# Reading an Interface: A Nanobody Against a Bacterial Response Regulator

## The target and the starting design

The target is a response regulator transcription factor from Actinomycetes; the sequence used here may be only one domain of it. The binder is a nanobody, a single antibody domain that meets its target mainly through three loops: CDR1, CDR2 and CDR3. Both chains are numbered sequentially from their first residue, so binder numbers follow no antibody scheme.

Target sequence: MGAGRRVIDPELAMSAWEIGDNPLTRREVEVLGLVAAGAETGQIATATNLSVGTVRNYLTTIVNKLGARNRIDALRTARENGWL

Starting design: DVQLVESGGGLVQAGGSLRLSCAASGFIPNVLIEYWGRQAPGKGREWVSGILLRNGRTAYASSVKGRFTISRDNAKNTLYLQMNNLKPEDTALYYCVKLAYYGDDSSPDRYVPIYWGQGTQVTVSS

Co-folded model of the target and the binder:
Amino acid sequence: MGAGRRVIDPELAMSAWEIGDNPLTRREVEVLGLVAAGAETGQIATATNLSVGTVRNYLTTIVNKLGARNRIDALRTARENGWL
Amino acid sequence: DVQLVESGGGLVQAGGSLRLSCAASGFIPNVLIEYWGRQAPGKGREWVSGILLRNGRTAYASSVKGRFTISRDNAKNTLYLQMNNLKPEDTALYYCVKLAYYGDDSSPDRYVPIYWGQGTQVTVSS
Repeated sequence: MGAGRRVIDPELAMSAWEIGDNPLTRREVEVLGLVAAGAETGQIATATNLSVGTVRNYLTTIVNKLGARNRIDALRTARENGWL
Repeated sequence: DVQLVESGGGLVQAGGSLRLSCAASGFIPNVLIEYWGRQAPGKGREWVSGILLRNGRTAYASSVKGRFTISRDNAKNTLYLQMNNLKPEDTALYYCVKLAYYGDDSSPDRYVPIYWGQGTQVTVSS
């Protein structure tokens, strides 16, 4: 596994290979991907052309959708399942 | 296999400028986010600037806002970082990242490939 995509460690690569439903929409991936990159909420709002409040609502939705405790836990969960 | 290749780094005196480039060795469909990160010696990775391709909007870390400009040349499919008024604290390995999204919101096989470059060294002397 290494056909030009990011090659994560073998355990995560196997997860991405076998994953069924990815619960994250394109917009949710945009927001969570910027979190993963290290952008703060205001920087995410600027990049997405959303209010800070709307970005926070996105993050709350993502956290709830993934069954996570917070955004750091959501990021870890998404990475472990190959959703990010 | 698509690889990202950064160039344009080097040694520059404080107050100077550099322009970094990031090119892909092949086509990456459905890119959502392109960004620059950096890693200074002994420190973790820091986000510098990004572009959301859907709307072309940009964002910057506060430490570089007003000094750095991220841009794309769509014809060459190349990402740039113009760095002006460089400071010794900007010394780092600079790398580009592209995050793509395959599938659509109703597809059970959606996934997010992430492409990383190896980086180009920027060293700013005082």

All structures and outcomes here come from a prediction model, not from measurement, and real binding may differ.

The model finds no dependable placement for the starting design, so its contacts cannot be read. Each variant below is built on the best design so far. Its substitutions are kept only if it improves on that design.

## CDR2 and CDR3 meet the target

The first variant combines p.Thr58Ser in CDR2 with p.Pro108Ser in CDR3. Neither old residue has a contact we can trust. By the model, this variant is more likely to bind than the starting design, and both serines are carried forward. Ser58 now lightly touches the target's Thr46 and Ala47, and Ser108 lightly touches Gly20, Asp21 and Asn22. Small polar side chains plausibly suit these spots, but the two effects cannot be separated.

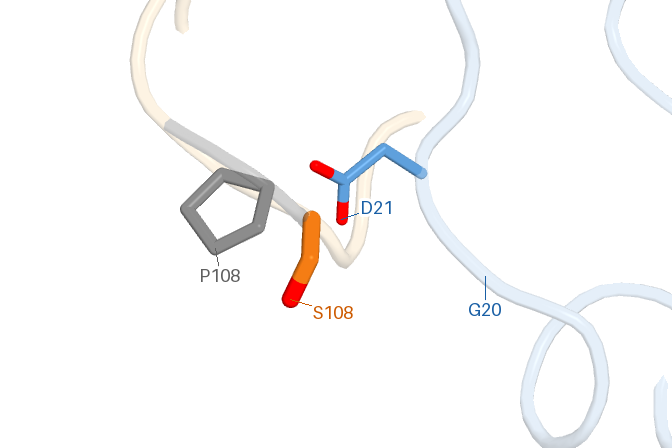
Close-up of p.Pro108Ser, with the old side chain in gray, the new one in orange and the target's Gly20 and Asp21 in blue. The close-ups each come from a single predicted structure, whose polar contacts are dashed; the discussion ignores those that don't recur across predictions.

Next comes p.Val112Ser, alone. Val112, in CDR3, lies against the target's Val29, Trp83 and Leu84. The variant is about as likely to bind, by the model, so the valine stays. Ser112 hydrogen-bonds to the backbone of Trp83, and the binder's Leu99 gains contact with Leu84. Perhaps the new polar contact makes up for the lost greasy one.

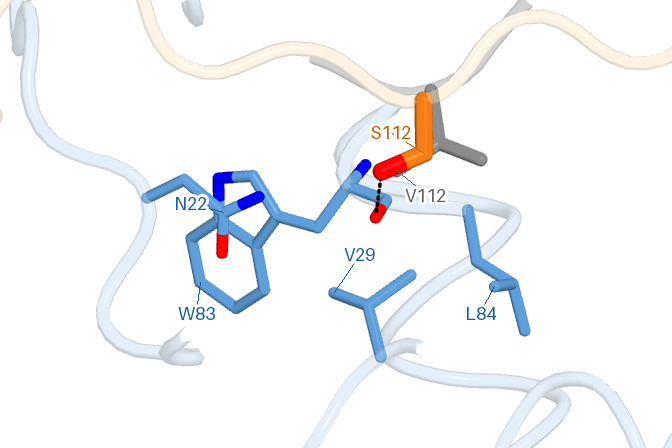
Close-up of p.Val112Ser beside the target's Asn22, Val29, Trp83 and Leu84.

Two CDR2 substitutions follow: p.Leu52Tyr and p.Arg57His. Leu52 packs against the target's Glu30 and Thr48. The Arg57 side chain hydrogen-bonds to the backbone of Thr46 and rests on Ala47 and Asn49. This variant is predicted to be far less likely to bind, and its placement is no longer dependable. Histidine is shorter than arginine and may not span the same contacts, though the bulkier Tyr52 could equally be at fault.

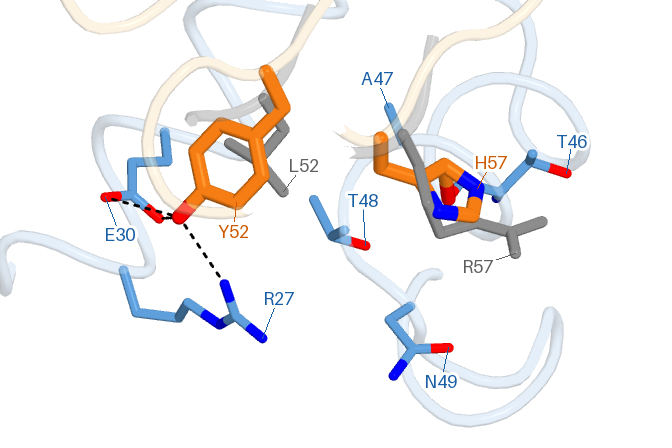
Close-up of p.Leu52Tyr and p.Arg57His near the target's Arg27, Glu30, Thr46, Ala47, Thr48 and Asn49.

Arg57 changes again in p.Arg57Ser, joined by p.Tyr101Arg and p.Ser108Ala in CDR3. Tyr101 hydrogen-bonds through its side chain to the backbone of Leu24 and packs on Thr25, Arg26 and Val29; Ser108 only grazes Gly20, Asp21 and Asn22. The model rates this variant far less likely to bind and offers no clear pose. One plausible problem is that Arg101 puts a positive charge near the target's Arg26, but three changes are tangled together here.

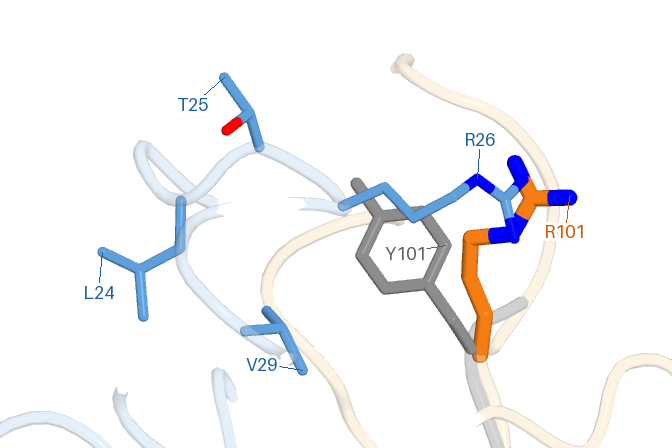
Close-up of p.Tyr101Arg, laid onto the earlier design's pose, with the target's Leu24, Thr25, Arg26 and Val29.

The next pair is p.Ser58Leu and p.Val112Tyr. Ser58 has its light contact with Thr46 and Ala47, while Val112 packs on Val29, Trp83 and Leu84. Binding becomes far less likely, by the model, and the contacts dissolve. Tyrosine is much larger than valine or serine and may not fit at position 112, although Leu58 may share the blame.

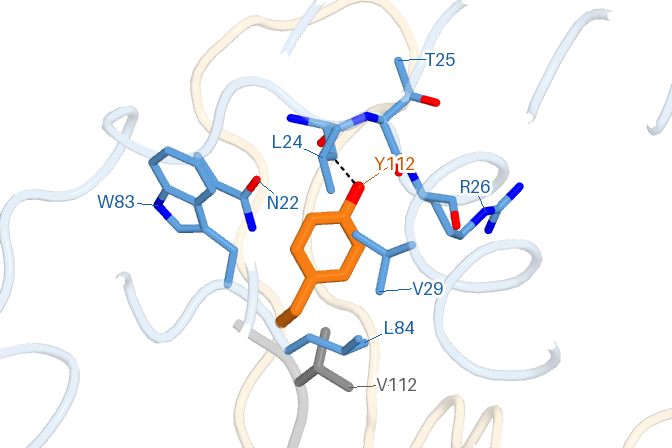
Close-up of p.Val112Tyr near the target's Asn22, Leu24, Thr25, Arg26, Val29, Trp83 and Leu84.

## Asn55 and the length of CDR3

Now p.Asn55Gln, p.Tyr101Leu and p.Tyr115Arg go in together. In CDR2, the Asn55 side chain hydrogen-bonds to the backbone of the target's Ala47. Tyr101 holds Leu24 and its neighbors as before, and Tyr115, late in CDR3, has no steady contact. The variant is far less likely to bind, by the model, with no trustworthy pose. Leucine cannot replace tyrosine's hydrogen bond, which may be part of the cost.

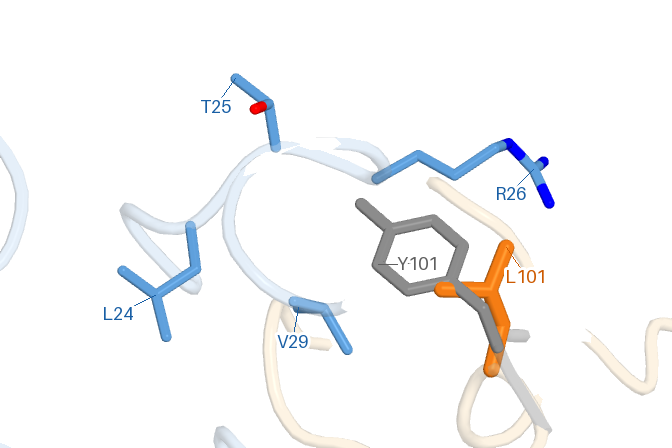
Close-up of p.Tyr101Leu, laid onto the earlier design's pose, with the target's Leu24, Thr25, Arg26 and Val29.

Another triple variant carries p.Asn55Ser, p.Asp105Phe and p.Arg110Glu. Asn55 keeps its bond to Ala47, Asp105 lightly touches Arg26, and Arg110 hydrogen-bonds through its side chain to the backbone of Asn22 while packing on that residue. Again the model expects binding to be far less likely, and the interface cannot be read. Glu110 reverses a charge, a drastic change for a residue in contact, but no single substitution can be blamed.

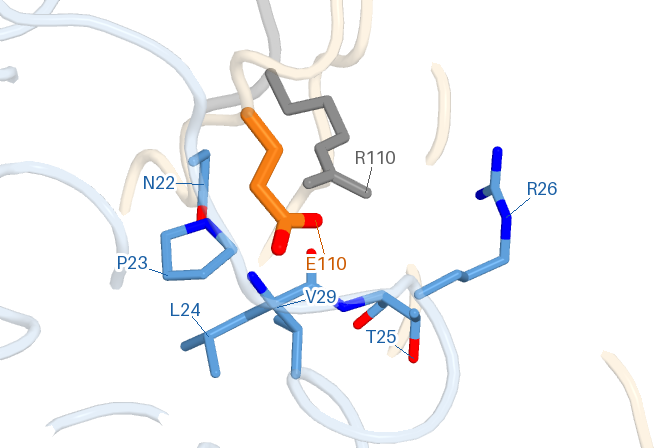
Close-up of p.Arg110Glu, laid onto the earlier design's pose, with the target's Asn22, Pro23, Leu24, Thr25, Arg26 and Val29.

Consider next p.Ser58Asp, p.Gly103Thr and p.Tyr111Leu. Ser58 and Gly103 make only slight contacts, with Thr46 and Ala47 and with Arg26 respectively; Tyr111 packs on Ile8 and Trp17. Predicted binding is far less likely, and no pose stands out. Leu111 is shorter than tyrosine and probably covers less of Trp17, but the other two changes leave this unproven.

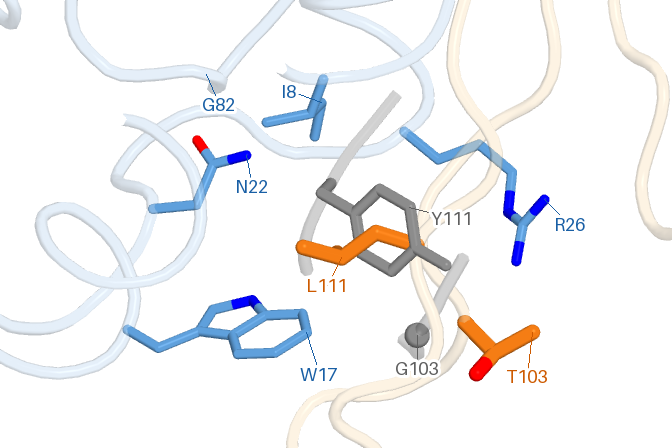
Close-up of p.Gly103Thr and p.Tyr111Leu, laid onto the earlier design's pose, with the target's Ile8, Trp17, Asn22, Arg26 and Gly82.

The following variant joins p.Ser58Lys to p.Tyr115Phe. Ser58 grazes Thr46 and Ala47; Tyr115 touches nothing steadily. It is less likely to bind, by the model, though the pose survives. Lys58 reaches only Thr46, Phe115 still has no steady partner, and the binder's Ala59 loses its contact with Thr46. The long, charged lysine may disturb this close-packed edge.

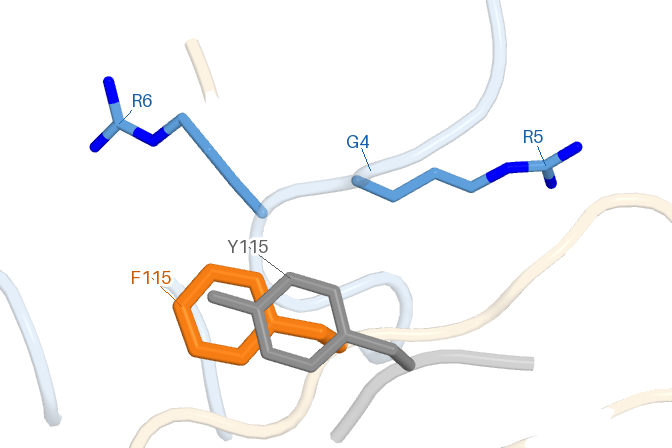
Close-up of p.Tyr115Phe near the target's Gly4, Arg5 and Arg6.

Asn55 and Tyr115 then change together, as p.Asn55Thr and p.Tyr115Glu. The first residue bonds to the backbone of Ala47, and the second has no steady contact. The model makes this variant far less likely to bind, without a settled pose. Threonine lacks asparagine's amide group and may not replace its bond, but Glu115 could matter too.

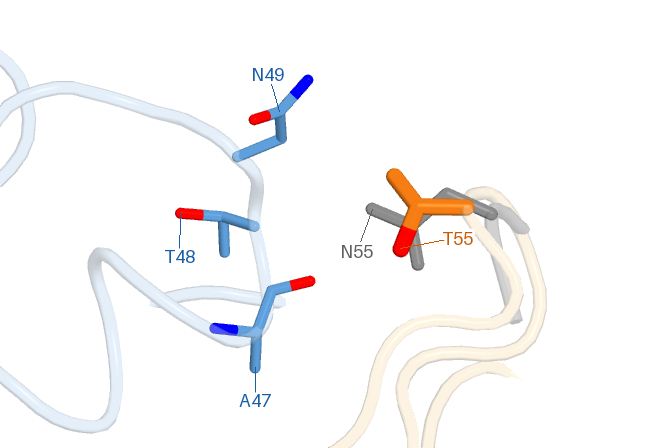
Close-up of p.Asn55Thr, laid onto the earlier design's pose, with the target's Ala47, Thr48 and Asn49.

## CDR1 and the far end of CDR3

In CDR1, p.Tyr35Met stands alone. Tyr35 packs on the target's Ala37. The result is a variant far less likely to bind, by the model, with no reliable contacts left. Because nothing else changes, the loss belongs to this position; methionine's lack of an aromatic ring is a likely reason.

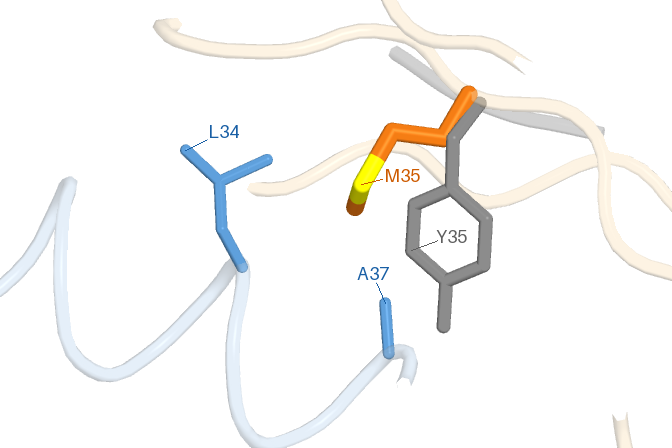
Close-up of p.Tyr35Met near the target's Leu34 and Ala37.

Also alone is p.Pro113Tyr in CDR3, where Pro113 has no steady contact. Here the model finds binding more likely, and Tyr113 joins the best design so far. It makes a light contact with the target's Trp17, while Ala59 loses Thr46. A larger aromatic side chain may simply offer Trp17 more surface.

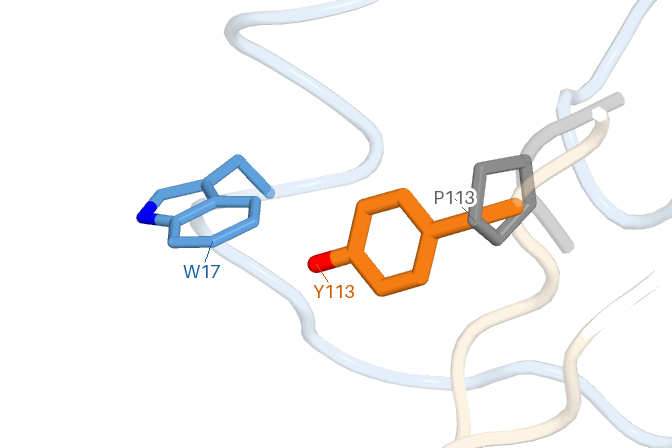
Close-up of p.Pro113Tyr beside the target's Trp17.

With Tyr113 in place, p.Arg110Lys is paired with p.Tyr111Ile. Arg110 now brushes the stretch from Gly20 to Thr25, and Tyr111 packs on Trp17 and Gly20. This variant is less likely to bind, by the model. Lys110 actually gains hydrogen bonds to the backbones of Asn22 and Leu24, but Ile111 loses steady contact and Tyr101 loses a bond to the backbone of Arg26. Isoleucine is probably too short to replace tyrosine.

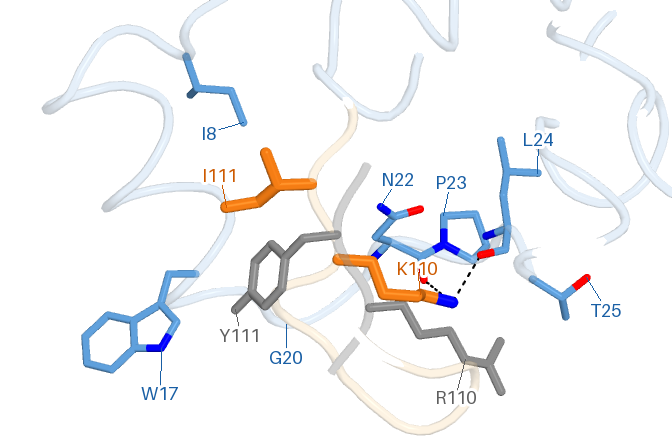
Close-up of p.Arg110Lys and p.Tyr111Ile near the target's Ile8, Trp17, Gly20, Asn22, Pro23, Leu24 and Thr25.

## Charged and polar partners

A single CDR2 substitution, p.Arg57Trp, tests the residue that bonds to the backbone of Thr46 and packs on Ala47 and Asn49. Binding is far less likely, by the model, and the pose is lost. This time position 57 alone is responsible: tryptophan is large but lacks arginine's flexible, charged chain.

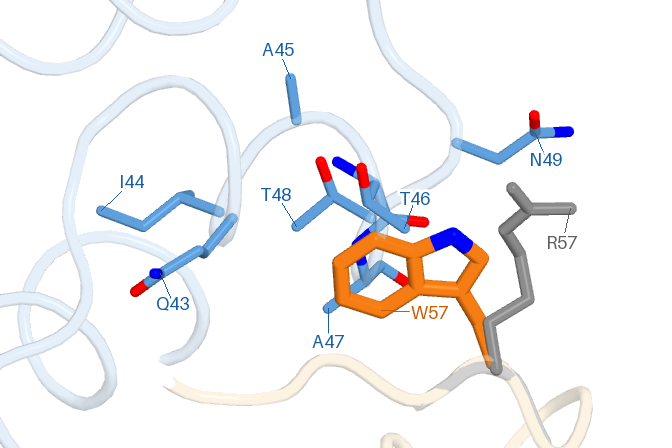
Close-up of p.Arg57Trp, laid onto the earlier design's pose, with the target's Gln43 to Asn49.

Then come p.Arg54Gln, p.Tyr101Trp and p.Asp109Ser. Arg54, in CDR2, forms a salt bridge with Glu30, despite the like charge of Arg27 nearby. Tyr101 bonds to the backbones of Leu24 and Arg26, and Asp109 sits near the like-charged Asp21. The variant is predicted far less likely to bind, with no clear interface. Gln54 cannot form the salt bridge, a plausible but unisolated cause.

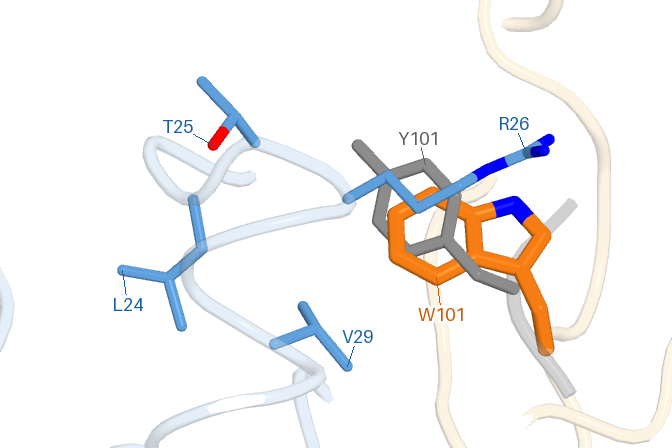
Close-up of p.Tyr101Trp near the target's Leu24, Thr25, Arg26 and Val29.

Three CDR3 substitutions come next: p.Asp109Asn, p.Val112Thr and p.Ile114Asp. Asp109 faces Asp21, Val112 packs on Val29, Trp83 and Leu84, and Ile114 packs on Leu84. The model now judges binding more likely, and all three are carried forward. Asn109 lightly touches Glu18, Gly20 and Asp21; Thr112 bonds through its backbone to Arg6 and Gly82; Asp114 forms a salt bridge with Arg79. Better charge matching is a reasonable explanation for the set, even though Leu32 loses contacts with Val29 and Glu30.

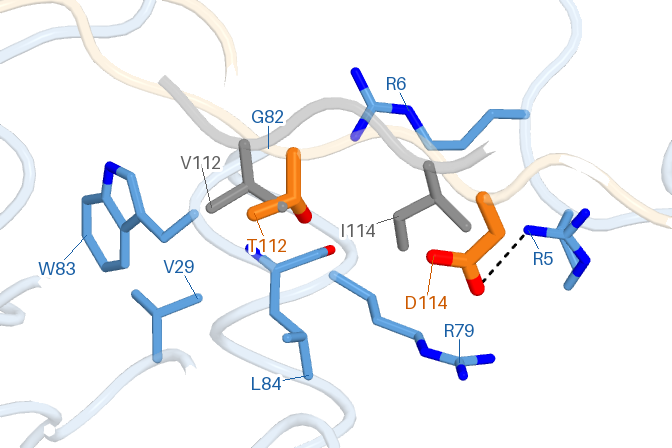
Close-up of p.Val112Thr and p.Ile114Asp near the target's Arg5, Arg6, Val29, Arg79, Gly82, Trp83 and Leu84.

## Tyr35 and Tyr111

Tyr35, still packed on Ala37, is replaced in p.Tyr35Ile. By the model, this variant is far less likely to bind. The whole binder shifts, Ile35 has no steady contact, and Arg110 loses its bonds to Asn22 and Leu24. Like methionine, isoleucine has no aromatic ring to offer.

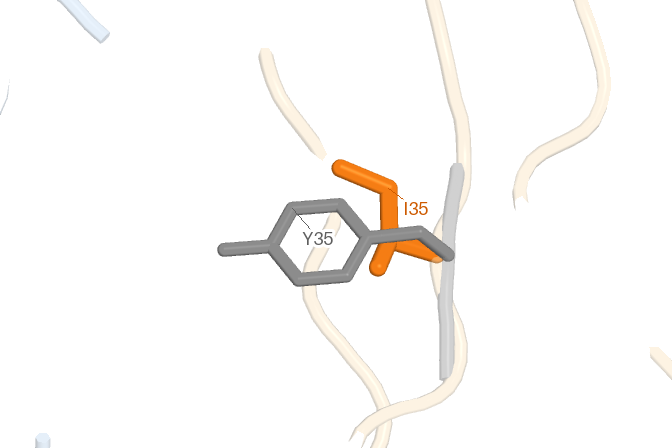
Close-up of p.Tyr35Ile, with the old binder laid onto the new pose and no target residue close enough to be drawn.

The next variant pairs p.Ser108Pro with p.Tyr111Arg. Ser108 hydrogen-bonds to Asp21 and Asn22; Tyr111 bonds through its side chain to the backbone of Pro10 and packs on Met14, Ile19 and Gly82. The pair is more likely to bind, by the model, and becomes the best design so far. Pro108 keeps its backbone bond to Asn22, and Arg111 packs on Trp17 and Gly82. Arginine's long chain may suit this surface, but the two effects are not separated.

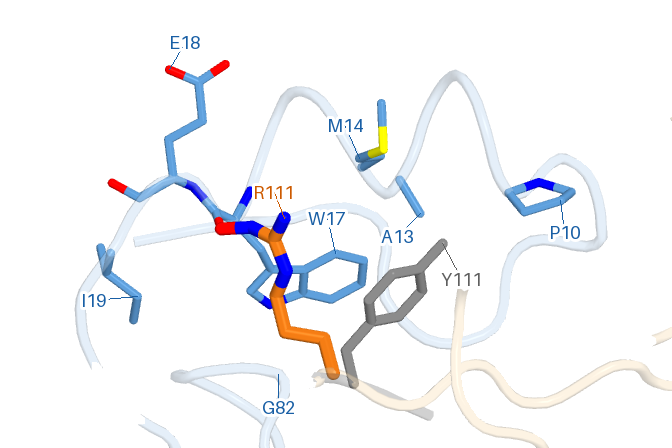
Close-up of p.Tyr111Arg near the target's Pro10, Ala13, Met14, Trp17, Glu18, Ile19 and Gly82.

## The finished interface

This last variant is the overall best, and the model expects it to be far more likely to bind than the starting design, with a confident interface. It differs from the start by Ser58, Asn109, Arg111, Thr112, Tyr113 and Asp114; position 108 is proline again.

Final design: DVQLVESGGGLVQAGGSLRLSCAASGFIPNVLIEYWGRQAPGKGREWVSGILLRNGRSAYASSVKGRFTISRDNAKNTLYLQMNNLKPEDTALYYCVKLAYYGDDSSPNRRTYDYWGQGTQVTVSS

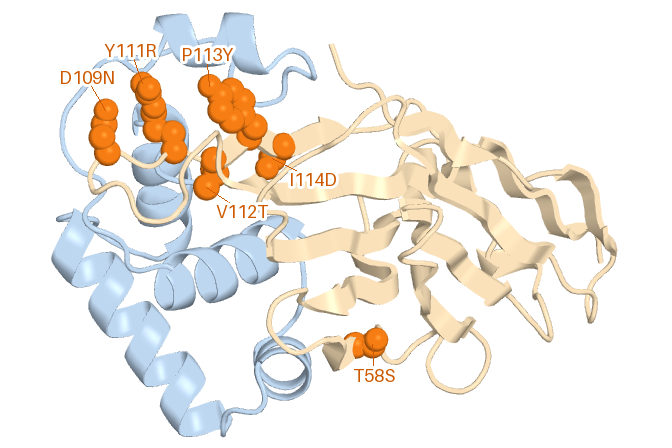
The whole final complex, with the target in pale blue, the binder in pale orange and the side chains that differ from the start as orange spheres.

## What this target wants from a binder

The predictions favor an aromatic Tyr35 against Ala37, since methionine and isoleucine each fail there alone. They also favor a long, flexible arginine at 57 for Thr46, Ala47 and Asn49: tryptophan fails alone, and histidine and serine fail in company. Keeping Asn55, Tyr101 and the Arg54 salt bridge with Glu30 looks prudent, but their replacements were never tested singly.

At 58, small serine is the safer choice over leucine, aspartate or lysine, again with doubt because each came with other changes. Position 112 tolerates small side chains, with serine neutral alone and threonine part of an improvement; bulky tyrosine is best avoided. Tyrosine at 113 is favored on its own evidence.

Charge deserves care. An acidic residue at 114 suits Arg6 and Arg79, asparagine at 109 avoids crowding Asp21 with another negative charge, and a positive residue at 110 seems wiser than glutamate. At 111, long side chains fare better than leucine or isoleucine. Position 108 gives no simple rule, since serine and proline each appear in improved variants.